Biochemist: This site on a PadR-like family transcriptional regulator from the Terrabacteria group sets tyrosines and glycines on helices beside strands rich in arginine and lysine. How does an 80-residue minibinder satisfy both an aromatic surface and a charged one?

The target is: MDAQFKKGILDICVLSILEKKEIYGYGLEMEMASLMDVSGNTLYPLLRRLEKDDYLDTYMHVSEQGRRRKYYRITDKGRSHLKELRKDWKAFKEVADRLIGGDVDE

The starting binder is: SLKEELKTLADKLESLIKNNSISVEAKYKAGMEIIARYKEIVAEDDDDDDDDDELNWAYGRVDYYADKFLKLVRELRRNQ

Predicted starting complex, target first:
């Protein structure tokens, strides 16, 4: 998937996972890697940006091995933003399907 | 360096999980030695550098494969 087509989709994917669970960085990478080709190099800056914009925050949680891990958690602002992103995605997908490939069902 | 050692521990655990050419007992022994070393590193860590994403990610990777390894070994020993 081209990086320009990934813009906003990654935000939606990350916030959608965080809407359902709180998770540490590498765990999030593994959740996403099961569905798409994404790495920590892509996810670090994205998570920092989402945190800077207050769409998520962080806390420390101790693993079974005793390591304090930074967990990511969606905020109320993040939930509102996700709702807007989903609306925009649905509108874009509808237009794109009609204009680019009338036979593509995605 | 610490990041390099963490990467090595995670790589070893990942490889060990995928290695089907050694006995369950050899796999268990090797993996527990890696986890023991990791626990020493964690215990000696005074404070995390929260601003170091690469370090936090490196720790997370070891945690991920340690959890996966322990789950695997528990399943394999249950079937003995």
């Amino acid at each position: 998937m081209d990086a320009q087509f990934k813009k906003g989709i990654l935000d939606i994917c990350v916030l959608s996972i965080l809407e359902k669970k709180e998770i540490y960085g590498y765990g999030l990478e593994m959740e996403m890697a099961s569905l798409m080709d994404v790495s920590g190099n892509t996810l670090y800056p994205l998570l920092r940006r989402l945190e800077k914009d207050d769409y998520l925050d962080t806390y420390m949680h101790v693993s079974e091995q005793g390591r304090r891990r930074k967990y990511y958690r969606i905020t109320d602002k993040g939930r509102s933003h996700l709702k807007e992103l989903r609306k925009d995605w649905k509108a874009f997908k509808e237009v794109a399907d009609r204009l680019i490939g009338g036979d593509v069902d995605e | 360096s610490l990041k390099e050692e963490l990467k090595t521990l995670a790589d070893k655990l990942e490889s060990l999980i995928k290695n089907n050419s050694i006995s369950v007992e050899a796999k268990y022994k090797a993996g527990m030695e890696i986890i023991a070393r990791y626990k020493e590193i964690v215990a000696e860590d005074d404070d995390d550098d929260d601003d170091d994403d690469e370090l936090n990610w490196a720790y997370g990777r070891v945690d991920y494969y340690a959890d996966k390894f322990l789950k695997l070994v528990r399943e394999l020993r249950r079937n003995q």

Structural biologist: We can follow replacements in the binder, comparing each variant with its parent, the best design so far. All structures and outcomes here are computed, not measured.

Biochemist: Does D48P+Y64I+L70V make the binder stick better?

Structural biologist: No, predicted binding is far worse. In the parent, D48 forms a salt bridge with target R68, Y64 rests against target Y26 and M30, and L70 grazes target Q65. The variant cannot be placed reliably. Losing the charge or the ring could matter, as could stiffening a loop with proline.

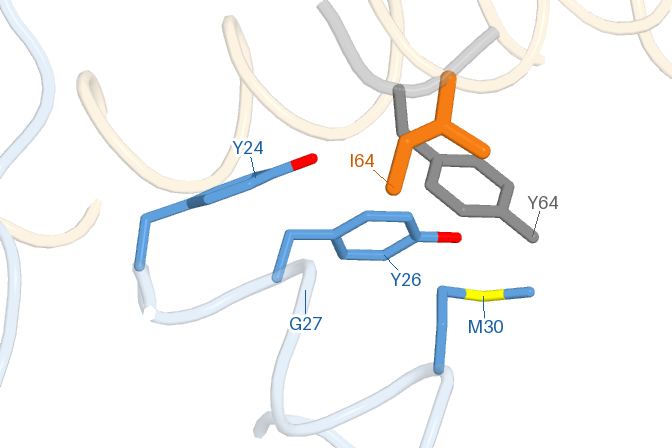
Y64I near target Y24, Y26, G27 and M30, with the old side chain gray, the new one orange and target residues blue. Throughout, dashed lines are the polar contacts of just the one model drawn; the text goes by what most predictions agree on, which may be fewer bonds.

Biochemist: Does Y59F undermine what the parent does well?

Structural biologist: No, it keeps pace in the predictions. Either ring lies against target R67, so the hydroxyl seems dispensable. Binder D63 gains contact with target R67 and loses its salt bridge to R69.

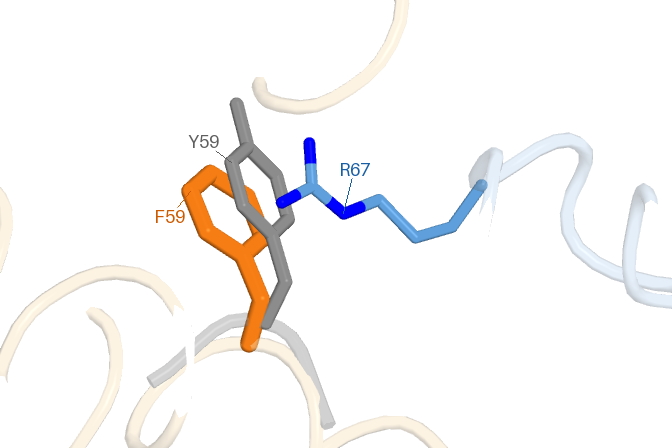
Y59F beside target R67.

Biochemist: What does D67T do to affinity?

Structural biologist: Predicted affinity holds steady. Binder D67 hydrogen-bonds to target Q65 but sits near the target's negative E64; threonine only brushes both. Relief from repulsion may offset losing that bond and the bridge from binder D63 to target R69.

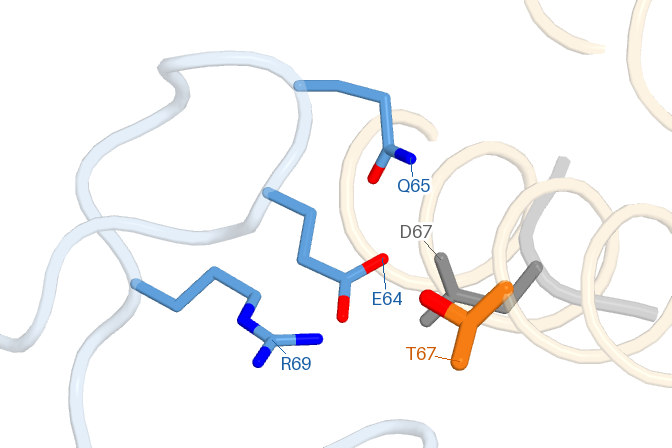
D67T with target E64, Q65 and R69.

Biochemist: Does Y38L+W57L+G60F improve binding?

Structural biologist: No, binding is predicted to be much worse, and no dependable arrangement emerges. The parent's W57 spreads across target G25, Y26, E29, G40 and Y44 and hydrogen-bonds to E29, which leucine cannot do. Binder Y38 also meets target Q65, while G60 lies just off target Y24 and Y26. Lost rings and added bulk are both plausible causes.

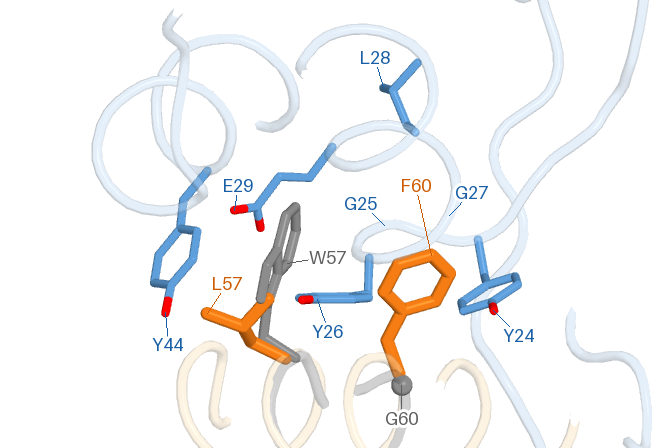
W57L+G60F laid onto the parent's pose, with target Y24, G25, Y26, G27, L28, E29 and Y44.

Biochemist: Does E54Y+Y64F+D67N set the parent back?

Structural biologist: No, it is predicted to stay level. Binder position 54 remains peripheral, brushing target N41 instead of Y44. F64 keeps the packing on target Y26 and M30, and N67 keeps the bond to target Q65 without the charge conflict. Binder D50 also gains a bridge to target R67, so the contacts don't explain the lack of benefit.

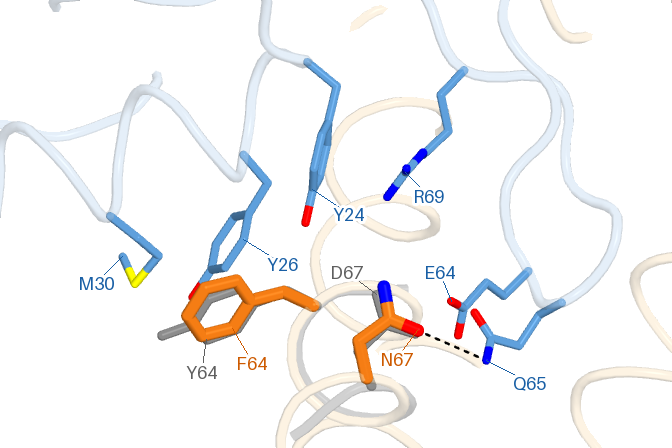
Y64F+D67N among target Y24, Y26, M30, E64, Q65 and R69.

Biochemist: How does D50Q affect affinity?

Structural biologist: No meaningful change is expected. This binder loop residue exchanges a backbone hydrogen bond with target K70 for glancing contact with M60 and R68, suggesting that the bond contributes little.

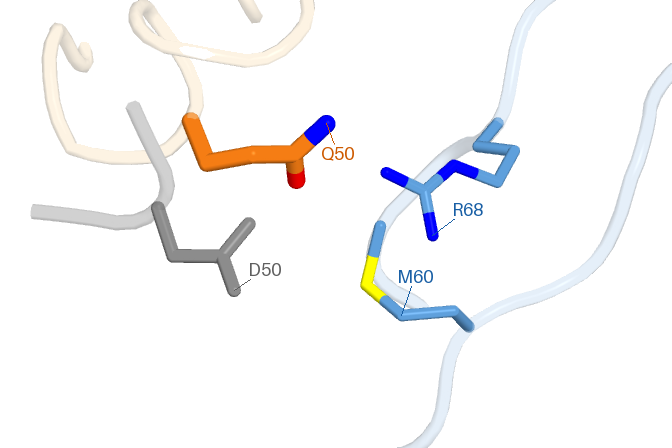
D50Q near target M60 and R68.

Biochemist: Does D53F give a better grip?

Structural biologist: Yes, predicted binding improves, and this becomes the parent. At the start of the binder's third helix, aspartate contacts target Y44 and pairs with R48; phenylalanine instead covers target G40, N41 and Y44. Glycine leaves backbone exposed for a flat ring to lie on. That coverage apparently outweighs losing the salt bridge, binder N56's bond to target R67 and binder W57's contact with target Y44.

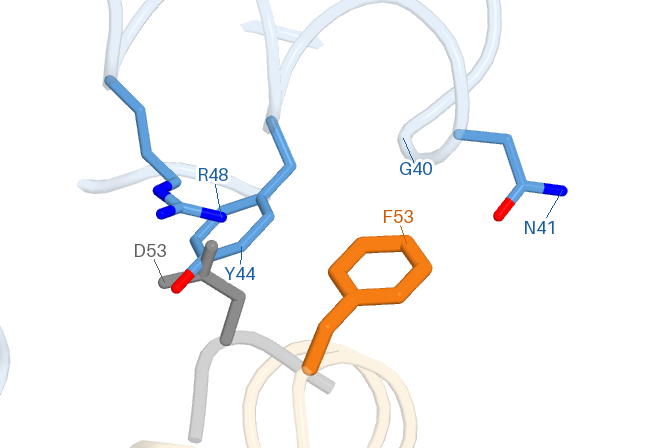
D53F with target G40, N41, Y44 and R48.

Biochemist: Does D50Y+F53H+W57Y undermine the new parent?

Structural biologist: Yes, severely, according to the predictions, which find no trustworthy placement. The parent's D50 hardly engages the target, but F53 and W57 both cover target G40 and its surroundings. Histidine is more polar than phenylalanine, and tyrosine is smaller than tryptophan, with its donor differently placed for target E29. Either could spoil the fit.

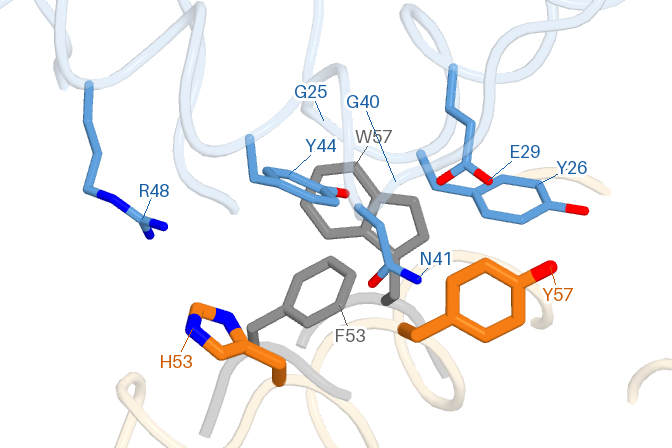
F53H+W57Y with target G25, Y26, E29, G40, N41, Y44 and R48.

Biochemist: What does G60V do to affinity?

Structural biologist: It sharply lowers computed affinity, leaving no reliable complex. Binder G60 only skims target Y24 and Y26, but its value probably lies in being small: a branched side chain could keep the third helix from approaching closely. That also fits the earlier variant containing G60F.

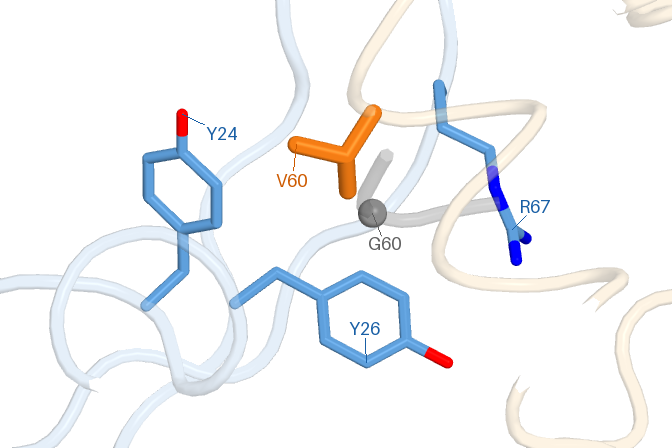
G60V near target Y24, Y26 and R67.

Biochemist: Does N56P help the binder stick?

Structural biologist: No, modelled binding is worse. Both residues merely graze target R67, so contacts don't explain it. Proline lacks a backbone NH and may distort this part of the third helix.

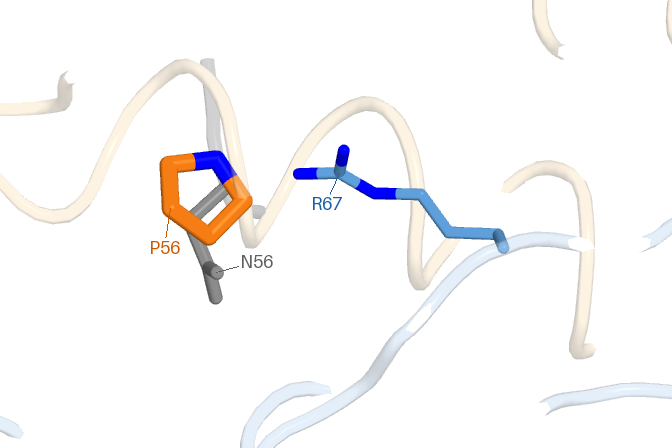
N56P beside target R67.

Biochemist: Does K39V+F53D+N56D erode the parent's strengths?

Structural biologist: Yes, the predicted loss is large. Binder position 39 still meets target Q65, D56 gains a salt bridge to target R67, and W57 regains target Y44. D53 pairs with target R48 again but leaves G40 and N41 uncovered. Losing that ring is the natural suspect, though the other replacements may contribute.

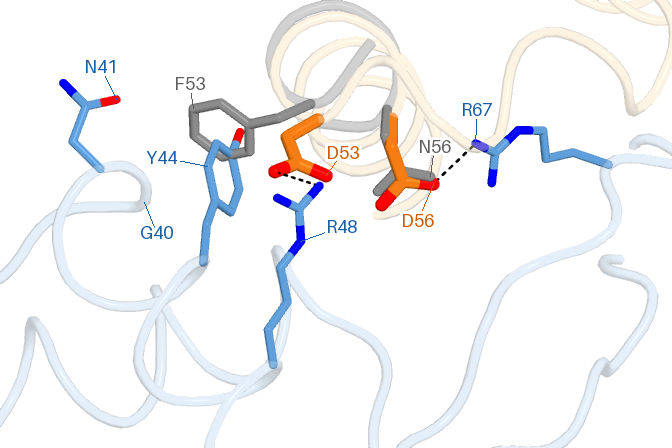
F53D+N56D with target G40, N41, Y44, R48 and R67.

Biochemist: What happens to affinity with R61I?

Structural biologist: It is predicted to fall steeply, and the binder's placement becomes uncertain. Binder R61 lies against target Y26. A long, flexible chain with a charged tip may suit that ring better than short, branched isoleucine.

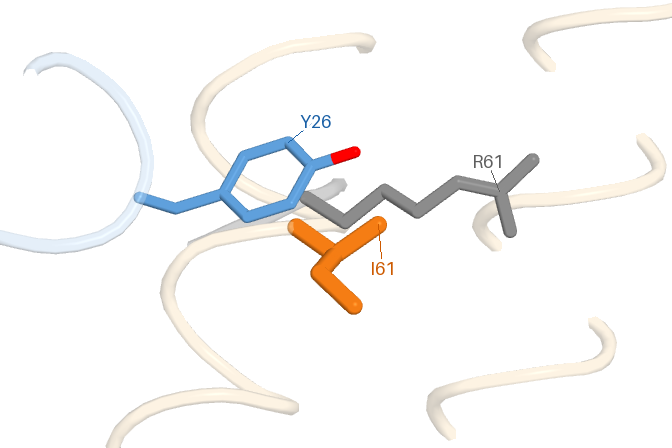
R61I beside target Y26.

Biochemist: Does D51K+N56D+Y59F strengthen binding?

Structural biologist: Yes, predicted binding improves, and all three carry forward. Binder position 56 goes from grazing target R67 to forming a salt bridge with it, F59 keeps a ring against that arginine, and position 51 has no stable contact either way. The bridge is a plausible cause, but no variant isolates it, and it doesn't rescue the earlier F53D combination.

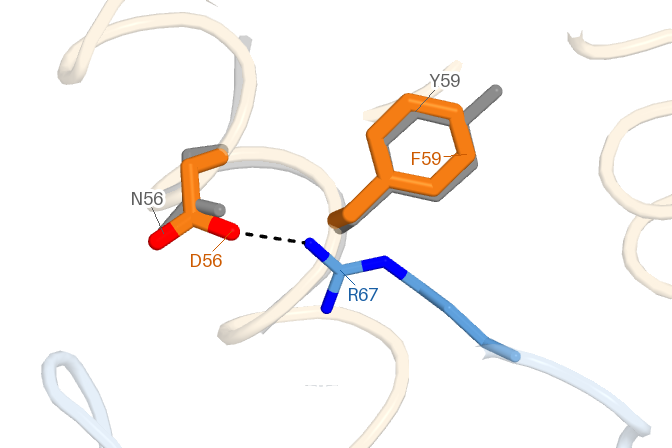
N56D+Y59F around target R67.

Biochemist: Does V42F+D56L+R61K undermine that parent?

Structural biologist: No, it builds on it with a large predicted gain and becomes the parent. On the binder's second helix, F42 adds target Q65 to valine's contacts with G66 and R67. L56 trades the salt bridge for nonpolar packing on target Y44, and K61 stays against target Y26. Binder Y38 shifts from target Q65 to R67, hydrogen-bonding there, and binder D46 also settles against that arginine. Fuller packing on both surfaces may explain the gain.

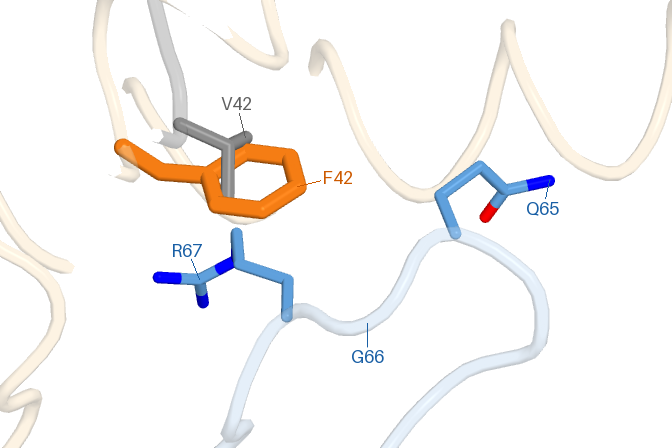
V42F with target Q65, G66 and R67.

Biochemist: What does F42V alone do to affinity?

Structural biologist: It lowers predicted affinity. Valine retains target G66 and R67 but no longer reaches Q65. Binder Y38 and D46 stop packing against target R67, and D46 loses its salt bridge there; new loop contacts with target R68 apparently don't compensate. So F42 itself contributes, perhaps partly by organizing its neighbors.

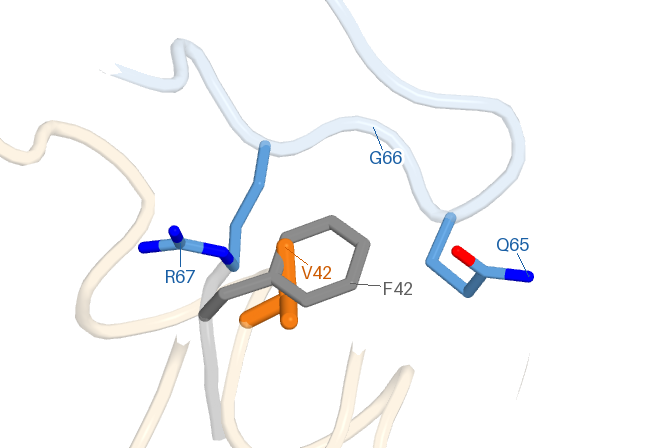
F42V beside target Q65, G66 and R67.

Biochemist: Does F42H+W57S+D67T make the binder hold tighter?

Structural biologist: No, computed binding is far weaker. H42 still lies on target G66 and R67 and bonds to the backbone of Q65, while T67 loses the parent's bridge to target R69. S57 preserves the hydrogen bond to target E29 but gives up packing on G25, Y26, G40 and Y44. Tryptophan's broad face probably matters, although these effects aren't separated.

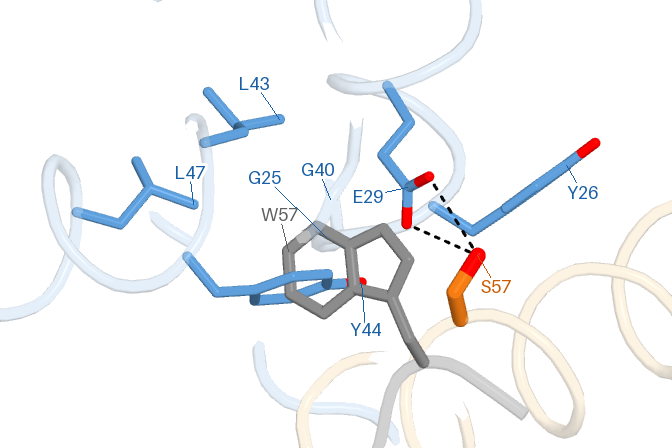
W57S among target G25, Y26, E29, G40, L43, Y44 and L47.

Biochemist: Does Y64F compromise the parent?

Structural biologist: No, it is predicted to keep pace, and the parent retains tyrosine. Both rings sit against target Y26 and M30, and the backbone hydrogen bond with target Y24 persists. The hydroxyl appears to add little.

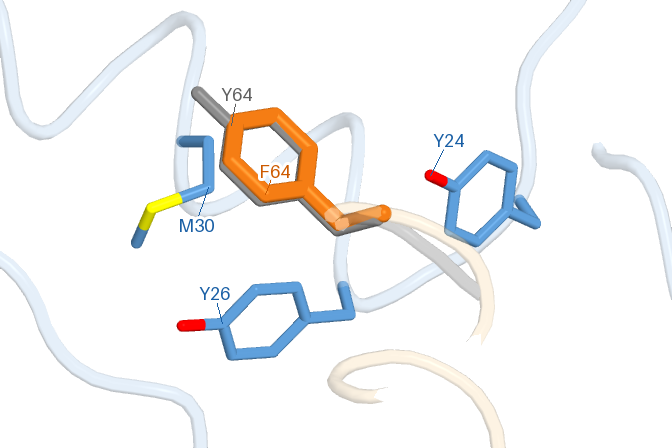
Y64F with target Y24, Y26 and M30.

Biochemist: How does F59M+D63E+Y64F change affinity?

Structural biologist: Expected affinity drops greatly. M59 only brushes target R67, where the ring lay against it. Binder D63 bridges target R67 and R69, whereas the longer E63 loses both bridges, bonding to target S63 and resting on Q65 and R69. F64 loses the bond to target Y24 here, but is neutral alone, so suspicion falls on the other replacements.

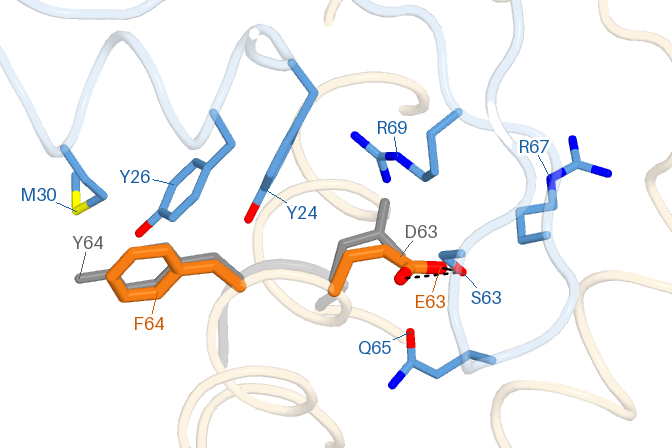
D63E+Y64F with target Y24, Y26, M30, S63, Q65, R67 and R69.

Biochemist: Does F42V+F59Y+K61R improve binding?

Structural biologist: No, predicted binding is worse. Y59 and R61 keep their respective contacts with target R67 and Y26. V42 again loses target Q65, and binder D46 loses its hold on target R67 and R68. The decline resembles that of F42V alone, which may account for it.

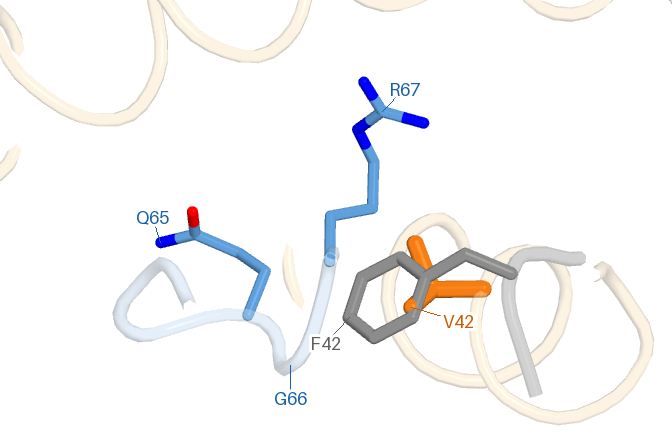
F42V near target Q65, G66 and R67.

Biochemist: Which design comes out best overall?

Structural biologist: The one carrying V42F+D51K+D53F+N56L+Y59F+R61K relative to the start. It is predicted to bind far better, with a confidently modelled interface.

Its sequence is: SLKEELKTLADKLESLIKNNSISVEAKYKAGMEIIARYKEIFAEDDDDDDKDFELLWAFGKVDYYADKFLKLVRELRRNQ

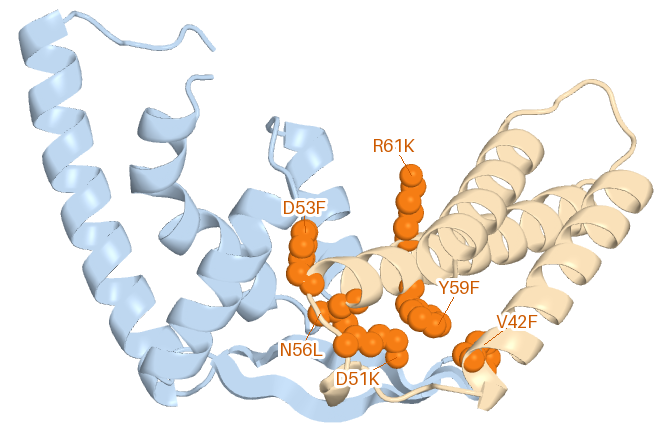
The final complex, with the target pale blue, the binder pale orange and side chains that differ from the start as orange spheres.

Biochemist: So what does this target want from a binder?

Structural biologist: On the target's helices, the predictions favor broad rings: binder F53 and W57 over target G40 and Y44, with W57 also reaching G25, Y26 and E29, and tyrosine or phenylalanine at binder 64 against target Y26 and M30. They favor glycine at binder 60 and lysine or arginine at 61. Binder L56 fits against target Y44, though its own contribution isn't isolated.

Around target Q65 to R69, they favor phenylalanine at binder 42 and appear to prefer a ring at 59 and a short acid at 63, supported by binder Y38 and D46. They argue against bulk at binder 60, proline at 56, isoleucine at 61 and, from combined replacements, shrinking W57. Salt bridges alone are a poor guide: at binder 53, the predictions prefer a well-placed ring to a charge pair.